# Fitting a nanobody to a GTP-binding protein from Thermococci

This site on a GTP-binding protein from Thermococci posed a mixed chemical problem. Its strands and loops placed hydrophobic side chains and prolines beside glutamates, so a binder had to cover nonpolar surface while accommodating negative charge.

Target sequence: MKRIKLGHHYYYVVTPDDLSTRKFRGKNIVLEGVVEDKPLVEFLPMELPSWRTTFKIHGFSVEFAGSPCVGKGDTVKVYGRFVGDGIIATAIETERAIFTTEE

Starting nanobody (VHH): EVQLLESGGGEVQPGGSLRLSCAASGFTLSRATNSWYRQAPGKQREWVSTILSDGTTYYAESVKGRFTISRDNAKNTLYLQMSSLRAEDTAVYYCATRRRVVNGRFIRWSTYWGQGTLVTVKP

The two are predicted to dock like this:
């Protein structure tokens, strides 16, 4: 099973089909996809980090602690922990930049 | 080099007022998200107030109506006006700023902290 390193973590390179089972639940994965709808960007004043962005790729929800510059129709690679119906992202890679969470 | 320097702490009677200052250098305060946090002895650091770059403000419920966050862009300084102070407001107060940091293709949010200023509200 192919893995790649980003920062201090390794990520399984997966397809949407790989995620149809429970095989990768709880694992660090990277999934490429197209942002399906305008991302929701929220400010959460009580939290660190205080920004949260959510969107979908391949029908999976993506939650990222930060404010990446992504919009509907952008092709992205999402690095994060697979939680069954979504991904708790640690990085969002676009054509121009890689957005990472704090620390 | 980003630096934050708090001042204005001291002793005050219950019901009194203090104004805390946080002088920022190495970045433009009005283009960042700026917050006050506090930490009482033996307790975890807690969020107090935030001001966004567009001027929108937020307050913890425990300080709403008593504390006012503001900034002076010309002095690059963040303020916390505290009034109706209570014993439970005794803590070290920290300013914090959140900025995007760019390193090549990588963009991340980073939080920078001041050293803190002590506020003591007498019993």
């Amino acid at each position: 099973m192919k893995r790649i390193k980003l920062g201090h973590h390794y990520y399984y390179v997966v397809t949407p089909d790989d995620l149809s089972t429970r095989k990768f639940r709880g694992k660090n994965i990277v999934l490429e996809g197209v942002v399906e709808d305008k991302p929701l960007v929220e400010f959460l004043p009580m939290e660190l980090p205080s920004w949260r962005t959510t969107f979908k790729i391949h029908g999976f929800s993506v939650e990222f602690a930060g404010s990446p510059c992504v919009g509907k129709g952008d092709t992205v690679k999402v690095y994060g922990r697979f939680v069954g119906d979504g991904i708790i992202a640690t990085a969002i890679e676009t054509e121009r930049a890689i957005f990472t969470t704090e620390e | 080099e980003v630096q934050l320097l708090e001042s204005g702490g001291g002793e005050v009677q219950p019901g009194g007022s203090l104004r805390l200052s946080c002088a920022a250098s190495g970045f433009t305060l009005s283009r960042a998200t700026n917050s006050w946090y506090r930490q009482a002895p033996g307790k975890q650091r807690e969020w107090v107030s935030t001001i966004l770059s567009d001027g929108t403000t937020y307050y913890a419920e425990s300080v709403k109506g008593r504390f006012t966050i503001s900034r002076d862009n010309a002095k690059n300084t963040l303020y916390l006006q505290m009034s109706s102070l209570r014993a439970e407001d005794t803590a070290v107060y920290y300013c914090a700023t959140r900025r995007r940091v760019v390193n090549g293709r990588f963009i991340r949010w980073s939080t920078y902290w001041g050293q803190g200023t002590l506020v003591t509200v007498k019993p």

Every structure and binding outcome here came from computation, with no experimental measurement behind it. Numbering runs sequentially along each chain and follows no antibody scheme. Each variant was made from the template, meaning the best nanobody at that point.

## Arg98Val

Arg98, in the binder's CDR3, lay against target Leu48. Replacing it with valine gave a large predicted gain, and this variant became the template.

Val98 touched both Leu48 and Pro49 of the target. Binder Arg108 and Trp109 gained hydrogen bonds to the backbone of target Glu102 and Thr100, respectively. A compact hydrophobic group probably suited this nonpolar patch better than a long charged one, letting CDR3 settle.

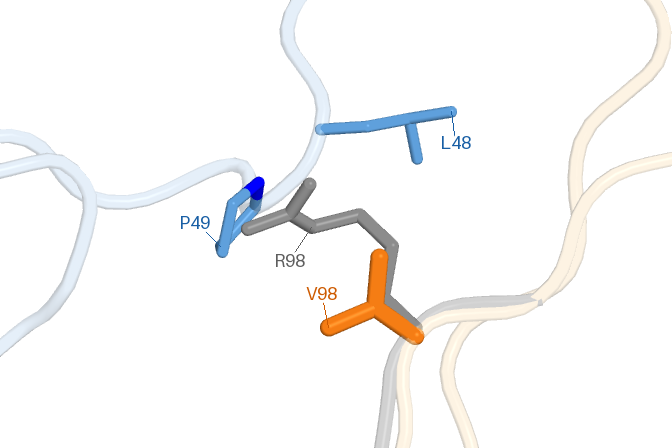
Arg98Val with target Leu48 and Pro49, the old binder overlaid on the new pose (old side chain gray, new orange, target blue). These views use one predicted model apiece and draw its polar contacts as dashes; only those that persist from model to model count as bonds in the text.

## Phe106Ala/Thr111Val

In CDR3, Phe106 covered target Leu6 and Ile98, while Thr111 met target Leu48. The double mutation was predicted to be deleterious.

Ala106 only grazed target Ile98, whereas Val111 preserved the threonine's contact. Loss of the aromatic cover seemed the likelier cause, although neither mutation was tested alone.

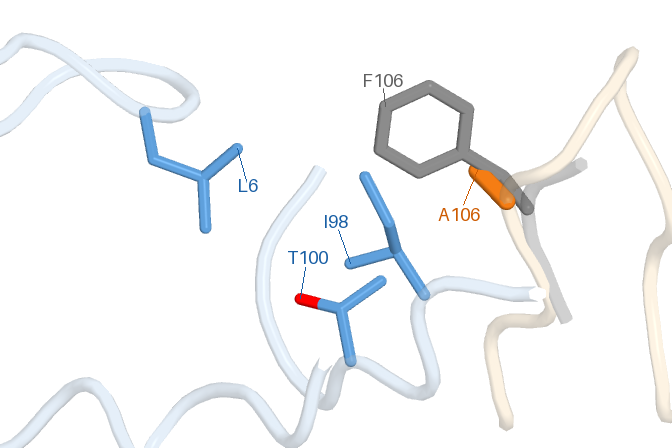
Phe106Ala beside target Leu6, Ile98 and Thr100.

## Arg105Gly

Arg105 of CDR3 formed a salt bridge with target Glu93 and hydrogen bonds to the backbone of target Thr94 and Glu95. It also rested on target Ile98 and paired with its backbone. With glycine here, the modelled interface deteriorated.

Only the backbone pairing survived. Besides removing the side-chain contacts, glycine may have made this stretch too flexible to hold a strand-like shape.

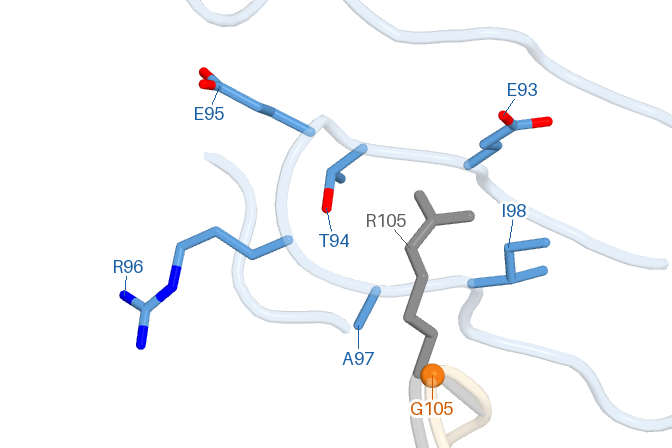
Arg105Gly alongside the target segment from Glu93 to Ile98.

## Arg108Lys

Binder Arg108, also in CDR3, contacted target Thr100, Glu102 and Glu103 and hydrogen-bonded to the Glu102 backbone. Lysine was predicted to be neutral, so the template kept arginine.

Lys108 retained that hydrogen bond and made a salt bridge with target Glu103, though it lost the packing against Glu102. Either long, positive side chain apparently suited the target's acidic tail.

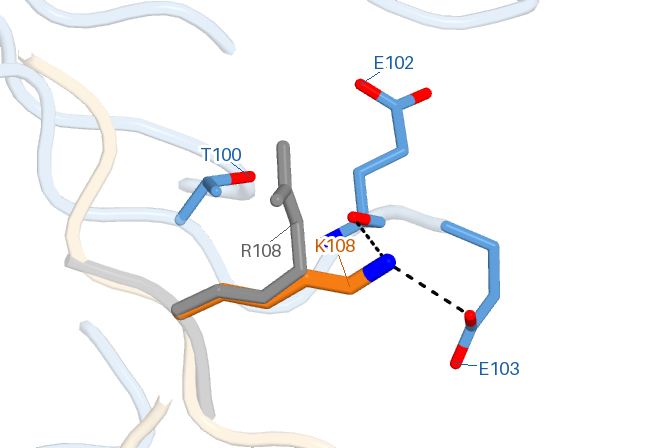
Arg108Lys with target Thr100, Glu102 and Glu103.

## Ile107Thr/Arg108Gly

Ile107 of CDR3 lay over target Ala97 and Phe99, its backbone paired with target Ile98 and Thr100. Next to it, Arg108 reached the acidic tail. Mutating both produced a large predicted loss.

Thr107 held the backbone bonds but lost target Ala97, and Gly108 scarcely reached target Thr100. Binder Trp109 also came away from target Phe64, Ser67 and Phe99, suggesting that the pair had loosened the neighbouring packing.

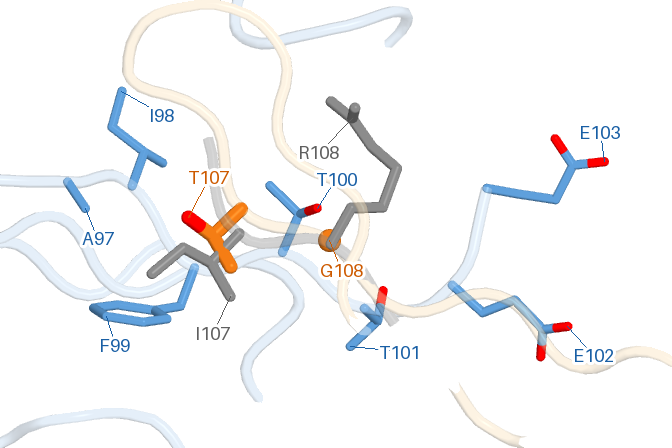
Ile107Thr/Arg108Gly along the target segment from Ala97 to Glu103.

## Thr33Ala

Thr33, in CDR1, made only a glancing contact with target Ser50. The change to alanine was expected to hurt.

Ala33 had no consistent contact with the target. So small a difference in contacts did not explain the result.

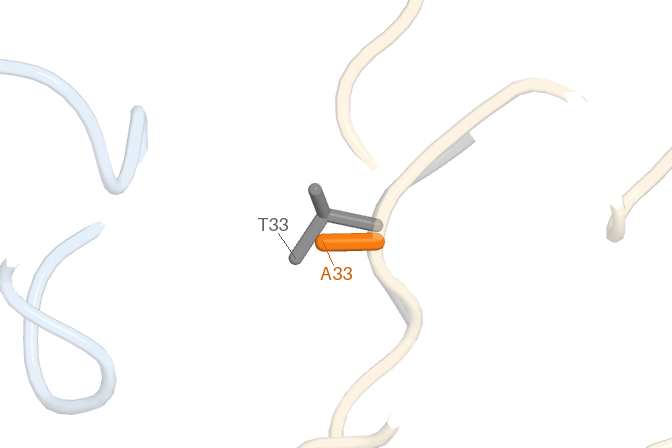
Thr33Ala, with the old binder overlaid on the new pose and no target residue near enough to draw.

## Thr50Ser/Phe106Val

Thr50 of CDR2 hydrogen-bonded to the backbone of target Pro45, and binder Phe106 sat on target Leu6 and Ile98. Predicted affinity decreased when both were replaced.

Ser50 touched target Phe43 instead, while Val106 merely brushed target Ile98 and Thr100. Binder Trp109 also lost its backbone bond. Valine, like alanine, may have been too short to replace the ring, but the serine's share could not be separated.

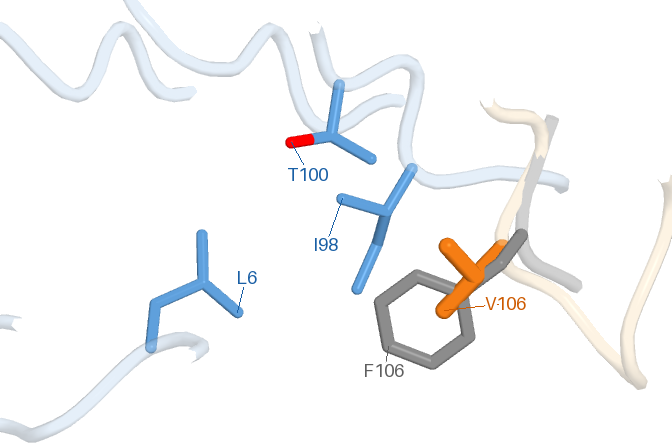
Phe106Val near target Leu6, Ile98 and Thr100.

## Trp109Lys

The CDR3 residue Trp109 spanned target Pro49, Phe64, Gly66, Ser67 and Phe99, and paired with the backbone of target Thr100. Lysine in its place was predicted to be deleterious.

Lys109 made only faint contacts with target Pro49, Ser50, Ala65 and Glu103, and the backbone bond disappeared. A thin, charged chain probably could not fill this largely nonpolar surface as the broad indole had.

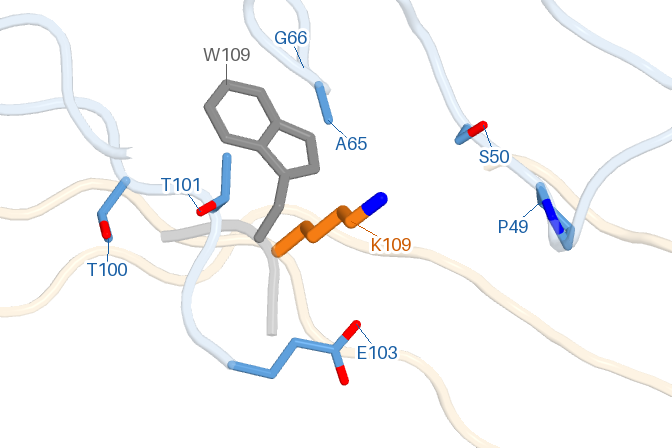
Trp109Lys among target residues including Pro49, Ser50, Ala65, Gly66 and Glu103.

## Val98His

Binder Val98 nestled against target Leu48 and Pro49. Exchanging it for histidine led to a predicted loss.

His98 only skimmed target Leu48 and Ser50, and framework Tyr37 lost its contact with target Leu48. New contacts elsewhere did not compensate. As with arginine, a larger, more polar residue seemed to fit this loop less well than valine.

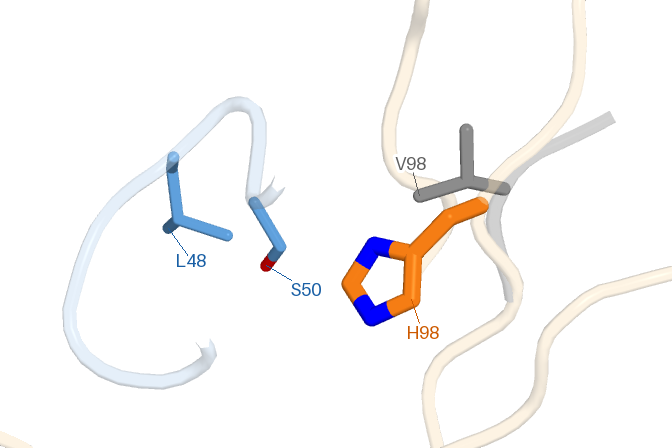
Val98His with target Leu48 and Ser50, the old binder overlaid on the new pose.

## Arg108Asp

In the template, Arg108 ran along target Thr100, Glu102 and Glu103. With aspartate there, the modelled interface deteriorated sharply.

Asp108 touched and hydrogen-bonded to target Thr100, but brought a negative charge close to target Glu102. Since lysine had been tolerated, repulsion and shorter reach were the likely reasons.

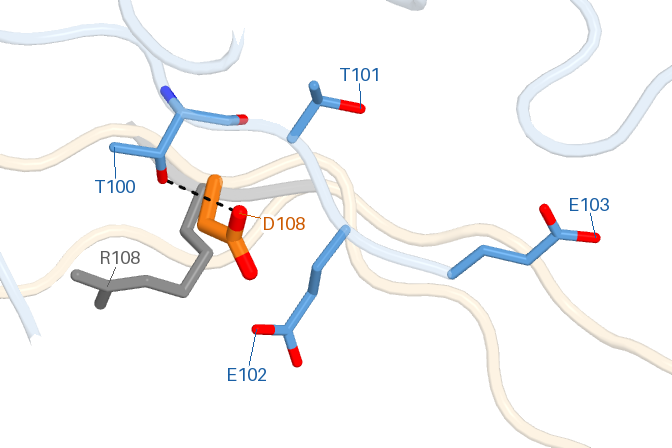
Arg108Asp facing the target segment from Thr100 to Glu103.

## Ile107Leu/Arg108Asn

Binder Ile107 contacted target Ala97 and Phe99, while Arg108 bonded to the backbone of target Glu102. This pair of mutations was expected to hurt considerably.

Leu107 kept the same partners as isoleucine. Asn108 still touched the acidic tail but lacked the hydrogen bond and the charge, and binder Trp109 again lost target Phe64, Ser67 and Phe99. Either mutation could have contributed.

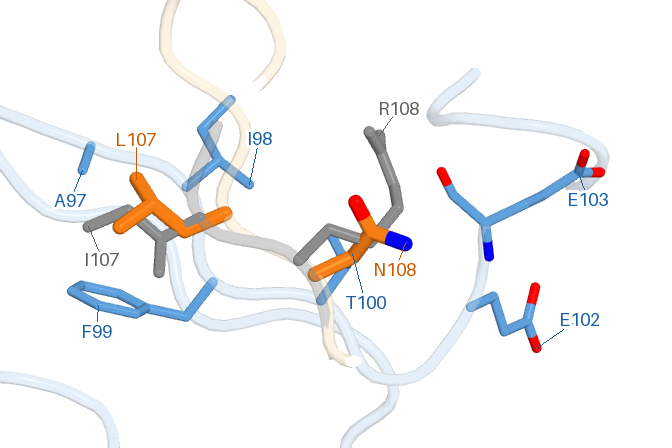
Ile107Leu/Arg108Asn with target Ala97 to Thr100, Glu102 and Glu103.

## Thr33His

At the edge of the interface, binder Thr33 just reached target Ser50. Predicted affinity decreased with histidine.

His33 lightly touched target Trp51, while binder Arg108 and Trp109 lost their hydrogen bonds to the target backbone. Both a smaller and a larger residue had now fared worse, so threonine may have helped indirectly, perhaps by supporting the binder's loops.

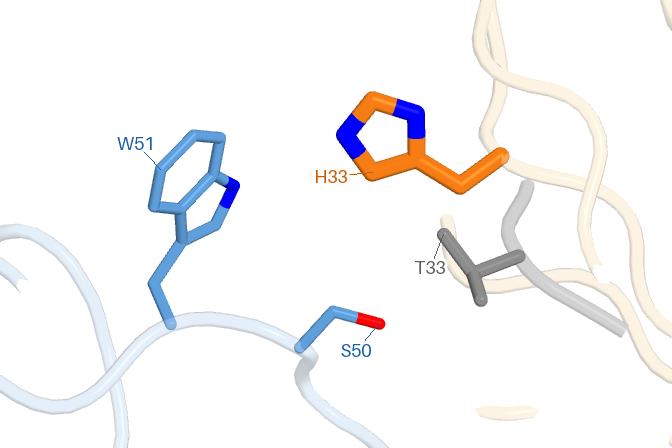
Thr33His near target Ser50 and Trp51.

## Leu52Gly/Arg105Lys

Leu52 of CDR2 leaned on target Phe43. Binder Arg105 engaged target Glu93, Ile98 and the backbone of Thr94 and Glu95. Together the mutations were predicted to be beneficial, and the variant became the new template.

Gly52 had no lasting target contact, and Lys105 kept only the backbone pairing with target Ile98. Binder Thr50 gained packing against target Pro45. These changes, mostly losses, did not readily explain the gain. Removing leucine may have let CDR2 settle differently, but neither mutation could be credited alone.

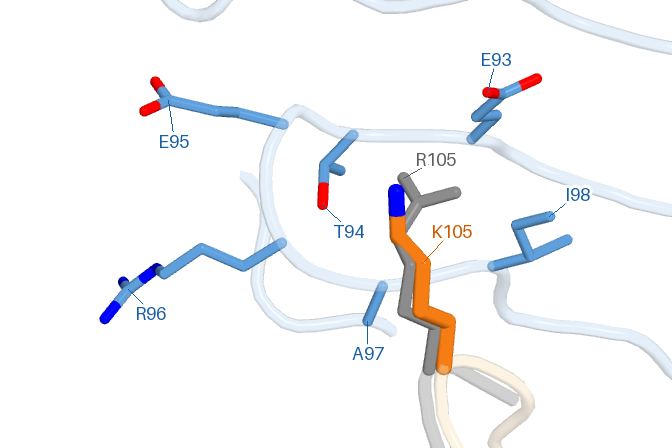
Arg105Lys alongside the target segment from Glu93 to Ile98.

## Ile107Trp/Arg108Asn

In the new template, Ile107 still covered target Ala97 and Phe99. Arg108 touched target Thr100 and Glu103 and bonded to the Glu102 backbone. Replacing the two gave a predicted loss.

Trp107 preserved the isoleucine's contacts, while Asn108 hydrogen-bonded to target Thr100 in place of Glu102. Binder Trp109 lost target Phe64 and Phe99 along with its backbone bond, a disturbance that plausibly accounted for some of the cost.

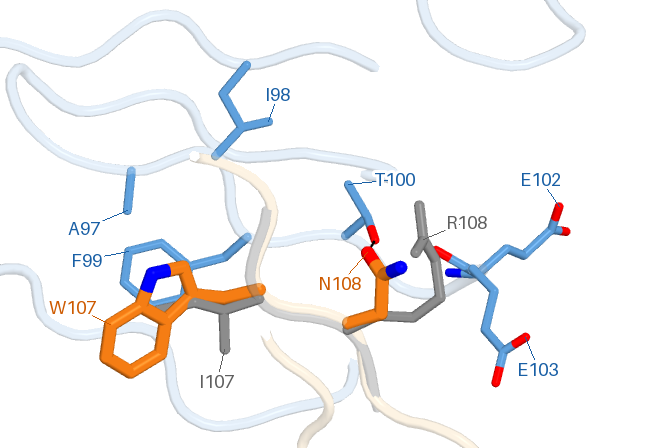
Ile107Trp/Arg108Asn with target Ala97 to Thr100, Glu102 and Glu103.

## Ile107Trp

Here binder Ile107, over target Ala97 and Phe99, was mutated alone. Tryptophan was predicted to be neutral and was not carried forward.

Trp107 maintained both backbone bonds and the contact with target Phe99, though not Ala97. Because this bulk was tolerated, Arg108Asn was the probable source of the preceding loss.

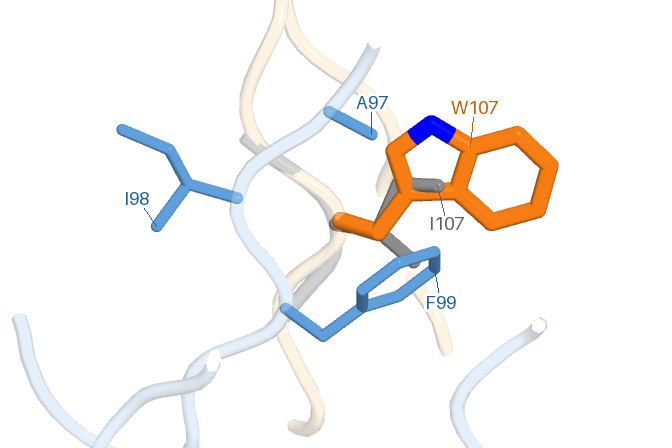
Ile107Trp over target Ala97, Ile98 and Phe99.

## Ile107Leu

Binder Ile107, with its side chain on target Ala97 and Phe99, was next exchanged for its isomer. The modelled interface deteriorated.

Leu107 retained that packing and the backbone pairing, so its own contacts offered no explanation. Nearby, binder Lys105 gained contacts with target Arg96 and Ala97, while Arg108 lost its bond to target Glu102, hinting at a small shift in CDR3.

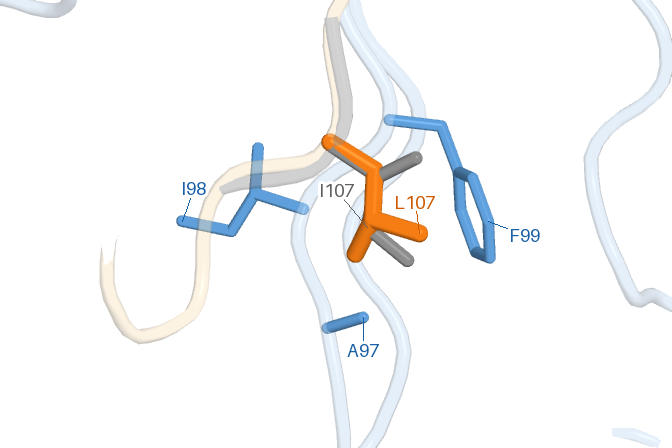
Ile107Leu over target Ala97, Ile98 and Phe99.

## The resulting design: Leu52Gly/Arg98Val/Arg105Lys

The best design carried these three mutations and showed a large predicted gain over the start, with moderate confidence in its modelled interface.

Final sequence: EVQLLESGGGEVQPGGSLRLSCAASGFTLSRATNSWYRQAPGKQREWVSTIGSDGTTYYAESVKGRFTISRDNAKNTLYLQMSSLRAEDTAVYYCATVRRVVNGKFIRWSTYWGQGTLVTVKP

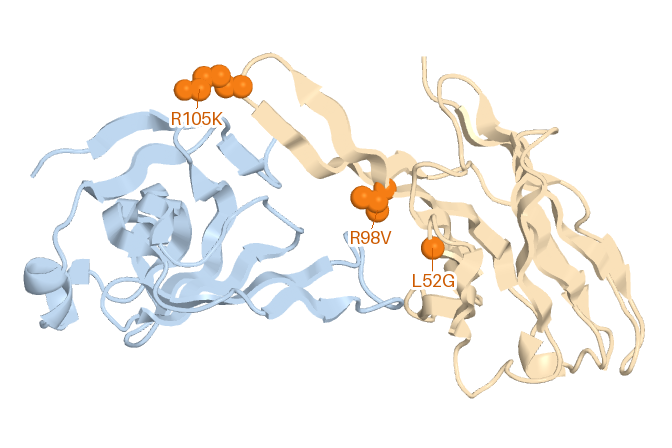
The whole final complex, with the target pale blue, the binder pale orange and the changes from the start (Leu52Gly/Arg98Val/Arg105Lys) as orange spheres.

## What this target wants from a binder

The predictions favored a CDR3 that paired like a strand with target Ile98 and Thr100, through the backbone of binder positions 105, 107 and 109. Along it, they preferred aromatic rings at 106, over target Leu6 and Ile98, and at 109, against target Pro49, Phe64 and Phe99. Isoleucine or tryptophan served at 107, and arginine or lysine at 108 beside the acidic tail. The best design had lysine at 105 and did without the salt bridge to target Glu93.

Against target Leu48 and Pro49, the models favored a compact, hydrophobic valine at binder position 98. Binder Tyr37, Thr111 and Trp113 also surrounded that leucine, while Trp47, Thr50 and Tyr58 met target Pro45, although none of these was mutated alone.

The predictions argued most strongly against a negative charge at binder position 108, and every variant with a neutral residue there also lost ground. They likewise disfavored bulky polar residues at 98, glycine at 105, leucine at 107, lysine at 109, and alanine or histidine in place of Thr33. Small side chains at 106 looked costly too, though they were only tried alongside other mutations.